Side-chain variants of a minibinder against an Avibacterium phage tail assembly protein

The surface that the binder covers on the Avibacterium phage tail assembly protein is largely helical, with exposed aromatic and aliphatic side chains set among several acidic ones. The binder is a 66-residue miniprotein that meets this surface with two helices. All structures and effects on binding described here are computed, and none has been measured.

Target sequence: MSKQTEQPSNRIKLSRPITLGSGDLLEEVTVRRVTAGDHRKAAARCKNDPVATEYAVMAMVSGLQQEDFDALDWEDVQLIRGFLFDSAS

Starting binder sequence: SRMLRRIVRILIRIMRFIMQILNRIIRRAREEGGEGAERRKRAALRLLYIAHEIRTPLLFLNHDLQ

Predicted starting complex, target first:
């Protein structure tokens, strides 16, 4: 008999833990839903660069400073982007 | 042209859909674990890389056509 509890879609276990600027070890990211306001703020900050805006939004909803977000493995960034696609419409 | 803008937006939506499927495959494989799941994850990541490389210039083109 086996029961599997699916990991919540808003929690992403990192393929490789990273060390935050604070010195803390991060092993999992909890991603919140993006709002239109989040996107608008990110776009203004990034001067409407669509790629930079997307990265900024991903960092915002992950609760990470941009420098810490930039330390994530590409695989983990893609999973965070996937959550963004699922929650944004 | 209006047609070009429409086509680019459709292509972006298609790429988003493909990337969403690949992300779900990767998440499922991570939960499953094991040699077979690892191989499926790696294959999905390669496809995701290609999809990302196709989508990126479409995003810039869509921006420029505004």
């Amino acid at each position: 008999m086996s029961k599997q509890t699916e990991q919540p879609s808003n929690r992403i276990k990192l393929s490789r833990p990273i060390t935050l600027g604070s010195g803390d070890l991060l092993e999992e990211v909890t991603v919140r839903r993006v709002t239109a306001g989040d996107h608008r703020k990110a776009a203004a900050r990034c001067k409407n660069d669509p790629v930079a805006t997307e990265y900024a939004v991903m960092a915002m909803v992950s609760g990470l400073q941009q420098e810490d977000f930039d330390a994530l493995d590409w695989e983990d960034v893609q999973l965070i982007r996937g959550f963004l696609f699922d929650s944004a419409s | 042209s209006r047609m070009l803008r429409r086509i680019v937006r459709i292509l972006i939506r298609i790429m988003r859909f493909i990337m969403q499927i690949l992300n779900r495959i990767i998440r499922r494989a991570r939960e499953e674990g094991g040699e077979g799941a690892e191989r499926r994850k790696r294959a999905a990541l390669r496809l995701l890389y290609i999809a990302h490389e196709i989508r990126t210039p479409l995003l810039f083109l869509n921006h420029d056509l505004q």

In the starting model, binder helix 1 runs past target Phe85, Asp86, Gly82 and Leu79 to the acidic pair Glu75 and Asp76. Helix 2 returns across target Glu75, Trp74 and Gln78, passes Glu54, and reaches a patch formed by Asn48, Pro50 and Val51. Each round edits the best design so far, called the parent, and is judged against it.

1. The likely effect of Y49R is that predicted binding gets much stronger. In helix 2, Arg49 lies against target Trp74 as the tyrosine did, and new hydrogen bonds join binder Asn23 to the backbone of target Gln78 and binder His52 to target Arg81. A cationic side chain may suit the electron-rich indole ring and its acidic surroundings, although the gain could also come from the adjustments elsewhere. The edit is carried forward.

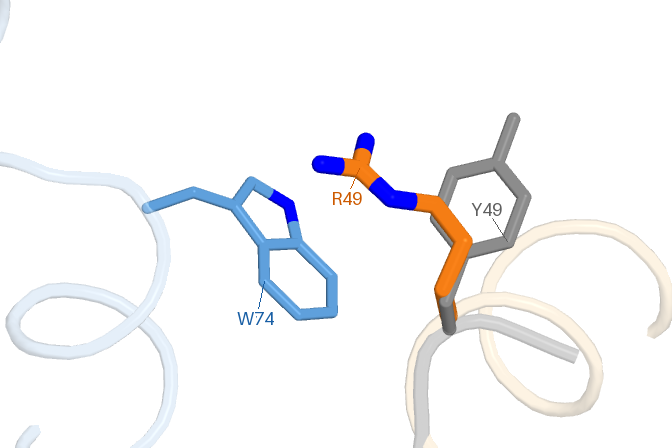
Y49R beside target Trp74, with the old side chain in gray, the new one in orange and the target in blue. These views use one predicted model apiece and draw its polar contacts as dashes; only those that persist from model to model count as bonds in the text.

2. With L45F/L59I, the binder is predicted to hold the target less tightly. In helix 2, Leu45 touches target Trp74 and Glu75, whereas Phe45 touches Glu75 and Leu79; position 59 stays on target Pro50. Binder Arg27 gains contact with target Phe83, but binder Arg30 and Lys41 lose their salt bridges to Glu75. The larger ring may disturb these charge pairs, though the effects of the two edits cannot be separated.

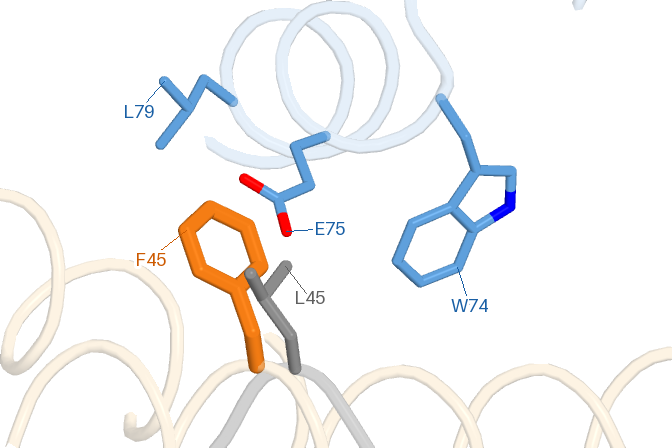
L45F with target Trp74, Glu75 and Leu79.

3. The binder with R49I/H52Q is predicted to underperform the parent by a wide margin. In the parent, both residues rest on target Trp74, and His52 also hydrogen-bonds to target Arg81. The variant cannot be placed reliably on the target, so its contacts are unknown, and damage to the packing around Trp74 is only a possible explanation.

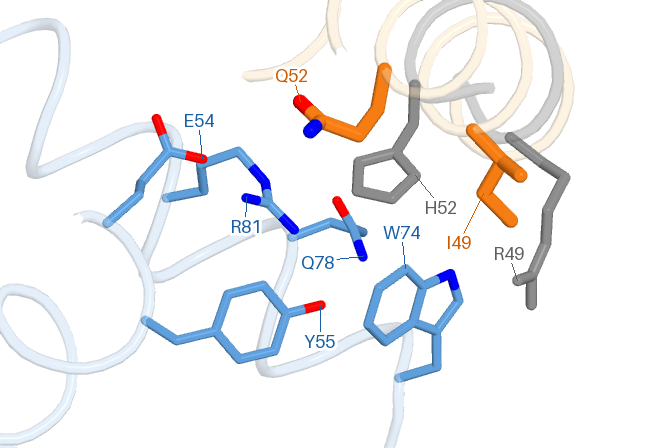
R49I/H52Q with target Glu54, Tyr55, Trp74, Gln78 and Arg81.

4. The computed result for H63Q is essentially unaltered binding. Near the end of helix 2, His63 lies against target Asn48 and Pro50, while Gln63 instead forms a hydrogen bond to the Asn48 backbone. One interaction seems to make up for the other, and the parent is retained.

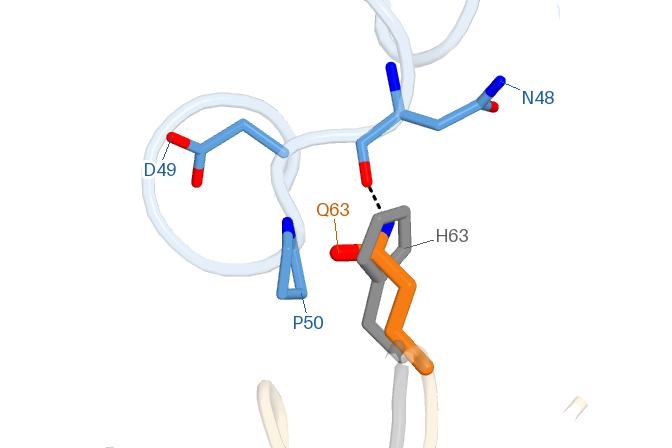
H63Q with target Asn48, Asp49 and Pro50.

5. The binder receives L59K, and the predicted outcome is a steep decline in binding. Lys59 keeps the contact with target Pro50 and adds a salt bridge to target Glu54, but binder Leu45 leaves Trp74 and binder His52 loses its hydrogen bond to Arg81. The new charge pair probably fails to repay the cost of putting a charged group where leucine covered a nonpolar proline ring.

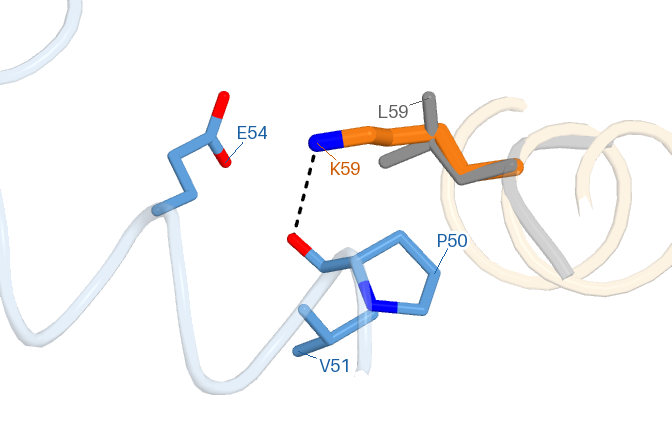
L59K with target Pro50, Val51 and Glu54.

6. The expected effect of Q20F is that binding gets weaker. Gln20, in helix 1, both touches target Phe85 and hydrogen-bonds to its backbone. Phe20 cannot make that bond and sits against target Asp86, which loses its salt bridge to binder Arg24. A nonpolar ring appears poorly suited to a site that offers backbone and carboxylate partners.

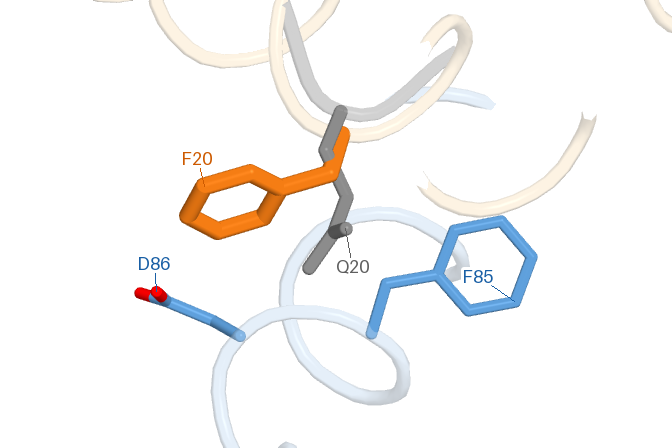
Q20F with target Phe85 and Asp86.

7. With F17R/F60Y, the modelled binder appears to bind the target more tightly. Tyr60, in helix 2, preserves the ring's contacts with target Pro50 and Val51 and also reaches Asp49, forming a hydrogen bond to it. Position 17, in helix 1, has no persistent target contact before or after. The added hydroxyl is the more visible explanation, but neither edit is tested alone, and both are carried forward.

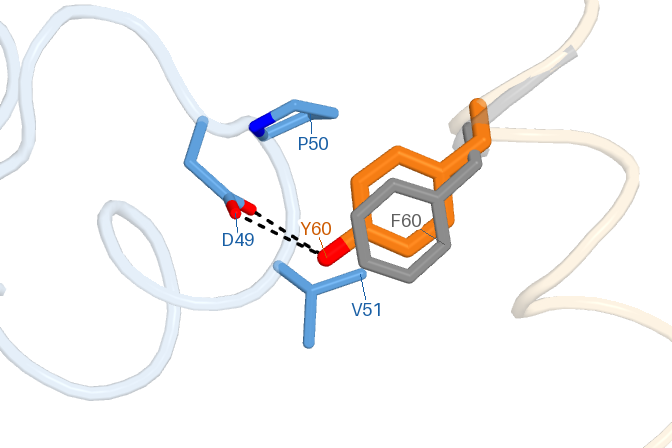
F60Y with target Asp49, Pro50 and Val51.

8. The binder with R30N/H63N falls short of the parent in predicted binding. Arg30 extends from helix 1 to hydrogen-bond with the backbone of target Lys13, pair with Glu75 and lie across Leu79. The shorter, neutral Asn30 only grazes Glu75 and Leu79, and binder Lys41 loses its packing against Glu75. Asn63 stays on target Pro50 and hydrogen-bonds to the Asn48 backbone, so position 30 is the likelier, though unproven, source of the decline.

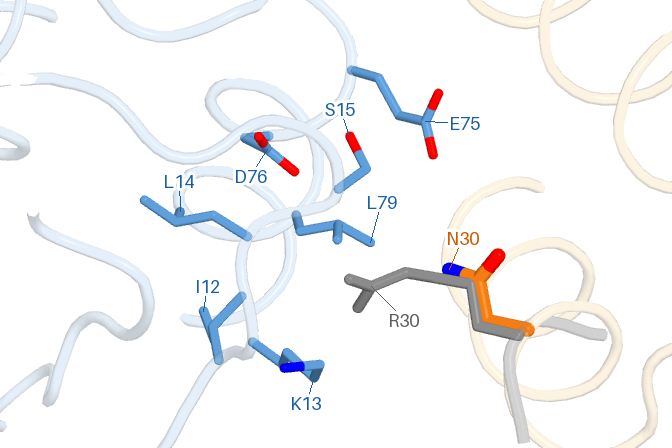
R30N with target residues including Lys13, Glu75, Asp76 and Leu79.

9. Computation gives much weaker binding for R16F/R24L. Phe16 still touches target Phe85 but lacks the arginine's hydrogen bond to its backbone, while Leu24 gives up the salt bridge to target Asp86 and finds no lasting partner. Binder Gln20 also loses its bond to Phe85. Together the edits seem to undo the polar attachment of this part of helix 1.

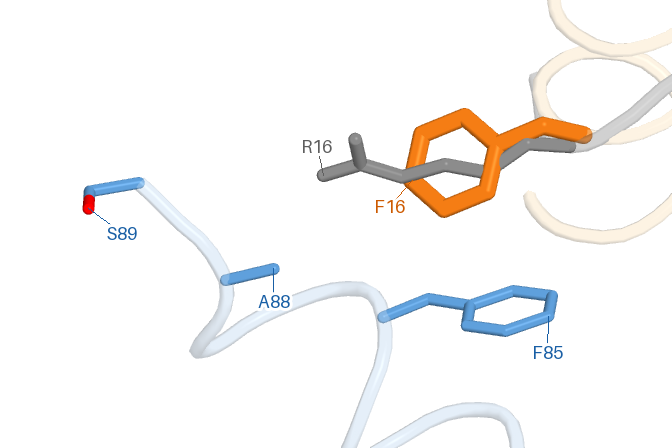
R16F with target Phe85, Ala88 and Ser89.

10. The edit R16S is made alone, and the predicted outcome is a decline in binding. Ser16 remains in contact with target Phe85 but makes no hydrogen bond to its backbone. Either the missing bond or the small nonpolar surface of serine could account for the loss.

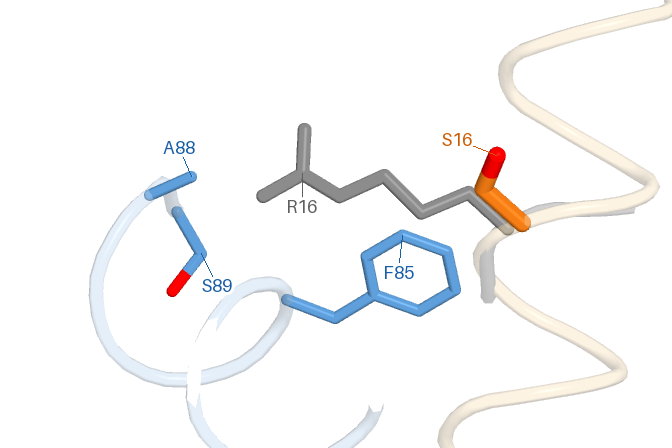
R16S with target Phe85, Ala88 and Ser89.

11. The likely effect of N23W/L45Y is that modelled binding weakens. In helix 1, Trp23 keeps the asparagine's contacts with target Leu79 and Gly82, adds Asp86, and hydrogen-bonds to the backbone of Leu79 in place of Gln78. Tyr45 stays on target Glu75, but binder Arg30 and Lys41 lose their salt bridges to it. The same loss accompanies Phe45 in round 2, suggesting that a ring here crowds the charge pairs, although both rounds include a second edit.

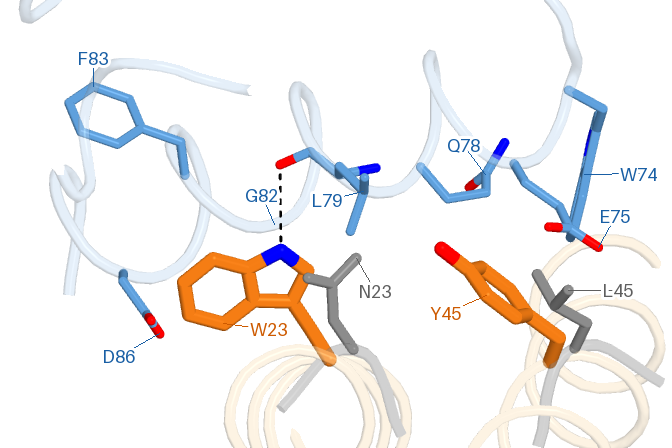
N23W/L45Y with target residues including Trp74, Glu75, Gln78, Leu79, Gly82 and Asp86.

12. With L48N, the binder is expected to bind less tightly. Leu48, in helix 2, spans target Trp74 and Gln78, whereas Asn48 touches only Gln78. A new contact between binder Met19 and target Arg81 does not compensate, which suggests that nonpolar contact with the tryptophan matters here.

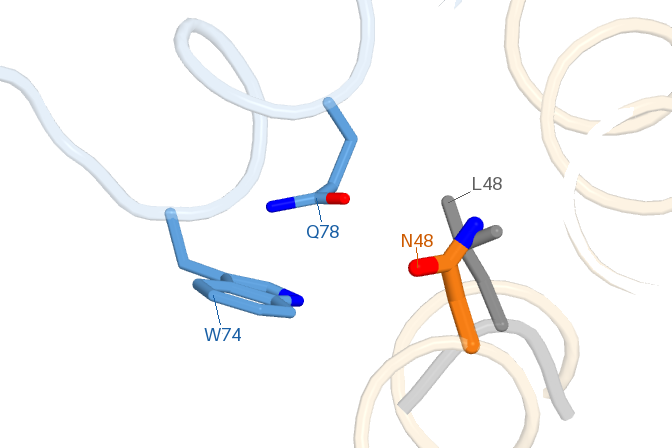
L48N with target Trp74 and Gln78.

13. The binder with R55N greatly underperforms the parent in the predictions. Arg55, in helix 2, pairs with target Glu54 and rests on Phe85, despite the like charge of target Arg81 nearby. Asn55 has no sustained target contact. Binder His52 gains interactions with target Gln78 and Arg81, but binder Gln20 and Arg24 lose their polar links to Phe85 and Asp86. The long arginine may therefore help to seat both helices.

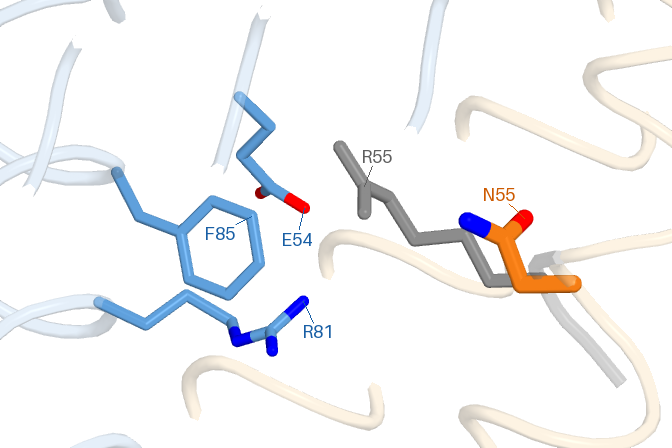
R55N with target Glu54, Arg81 and Phe85.

14. The computed result for R16K/I26A is much weaker binding. Lys16 keeps the charge and the contact with target Phe85, but not the backbone hydrogen bond. Further along helix 1, Ala26 loses the isoleucine's marginal contact with target Glu75 and Leu79. Binder Leu48 leaves target Gln78, while binder Arg30 gains a salt bridge to Asp76. These modest changes do not readily explain so large a decline.

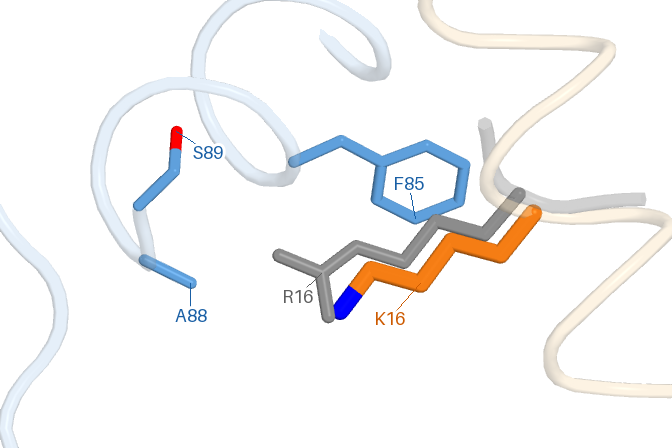
R16K with target Phe85, Ala88 and Ser89.

15. The binder receives N23I, and the predicted outcome is an improvement in binding. Ile23 replaces the hydrogen bond to the backbone of target Gln78 with packing against that residue, and keeps the contacts with Leu79 and Gly82. Glycine leaves a shallow hollow on a helix surface, which a compact nonpolar side chain plausibly fills at less cost in lost hydration than an amide. The edit is carried forward.

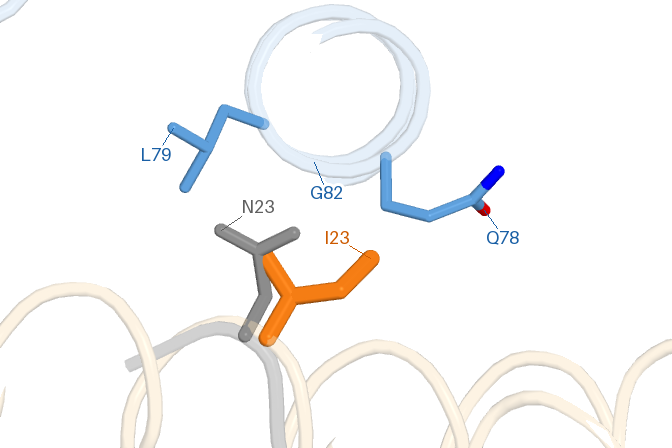
N23I with target Gln78, Leu79 and Gly82.

16. The expected effect of R16V is that binding gets neither appreciably stronger nor weaker. Val16 touches target Phe85 without the backbone hydrogen bond, and binder Ile23 loses contact with target Gln78. The bond thus seems dispensable in this parent, and the contrast with serine suggests that nonpolar packing on Phe85 can suffice. The parent keeps Arg16.

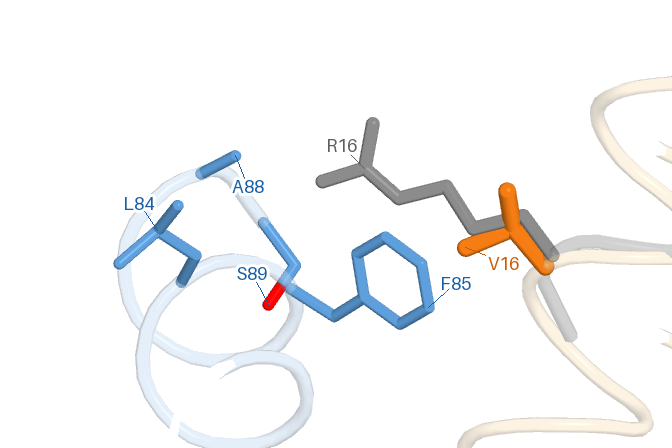
R16V with target Leu84, Phe85, Ala88 and Ser89.

17. With I23L/R49L, the modelled binder appears to bind less tightly. Leu23 retains target Gln78 and Gly82 but misses Leu79. Leu49 still meets target Trp74, although binder His52 no longer does, and binder Gln20 loses a hydrogen bond to target Asp86. The altered branching at position 23, the lost charge at position 49, or both may be responsible.

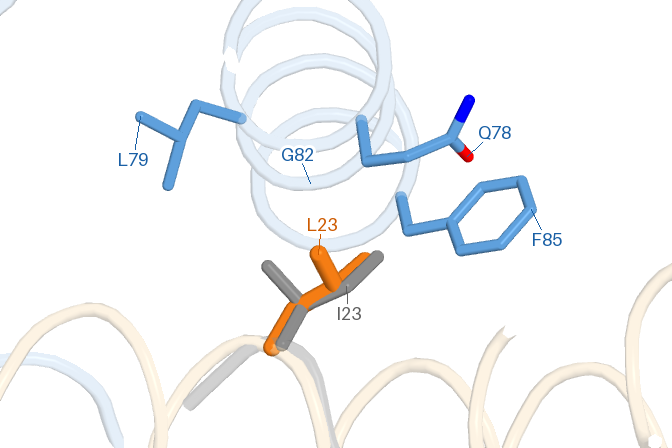
I23L with target Gln78, Leu79, Gly82 and Phe85.

18. The binder with R16F/R27N is predicted to underperform the parent. Phe16 again touches target Phe85 without bonding to its backbone. In helix 1, Arg27 forms a salt bridge with target Asp86, whereas Asn27 merely brushes Leu79. Binder His63 also loses a hydrogen bond to the backbone of target Asn48. As in round 9, removing a partner of Asp86 accompanies a decline, but R16F is present both times and may contribute.

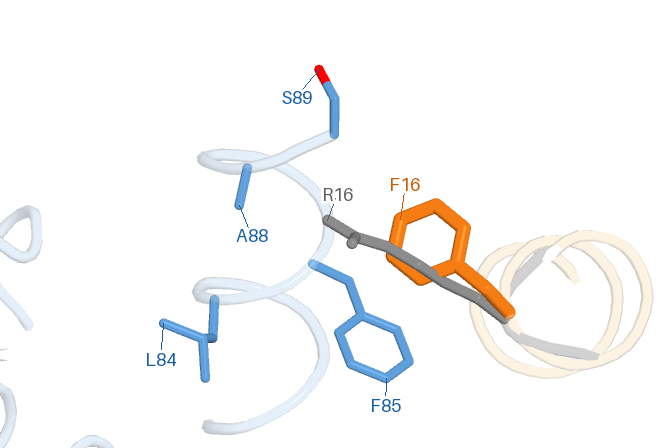
R16F with target Leu84, Phe85, Ala88 and Ser89.

The best design overall is that of round 15, which carries F17R/N23I/Y49R/F60Y. Its predicted binding is much better than that of the starting design, and its interface is modelled with confidence.

Final binder sequence: SRMLRRIVRILIRIMRRIMQILIRIIRRAREEGGEGAERRKRAALRLLRIAHEIRTPLLYLNHDLQ

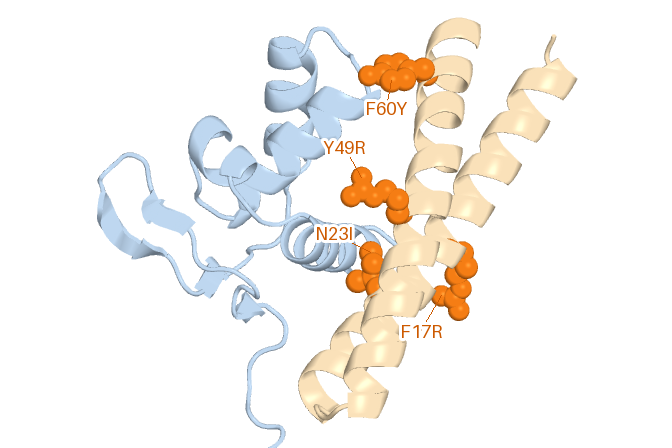
The final complex, with the target in pale blue, the binder in pale orange and the side chains that differ from the start as orange spheres.

On binder helix 1, the predictions favor a compact, branched nonpolar residue, Ile23, over target Gln78, Leu79 and Gly82, with polar residues on either side. Gln20 hydrogen-bonds to the backbone of target Phe85, Arg24 and Arg27 pair with Asp86, and Arg30 reaches Glu75 and Asp76, although these three arginines are tested only in paired edits. Position 16 accepts arginine or valine against Phe85, while serine fares worse.

On binder helix 2, they favor nonpolar Leu48 and cationic Arg49 against target Trp74, with His52 alongside, and the long, charged Arg55 between target Glu54 and Phe85. Binder Leu59 and Tyr60 cover the patch around target Pro50, the tyrosine being supported only together with Arg17, and position 63 tolerates histidine or glutamine. The predictions argue against short polar residues at positions 48 and 55, lysine at 59, phenylalanine at 20 and, less certainly, aromatic rings at 45, which coincide with the loss of the salt bridges to target Glu75.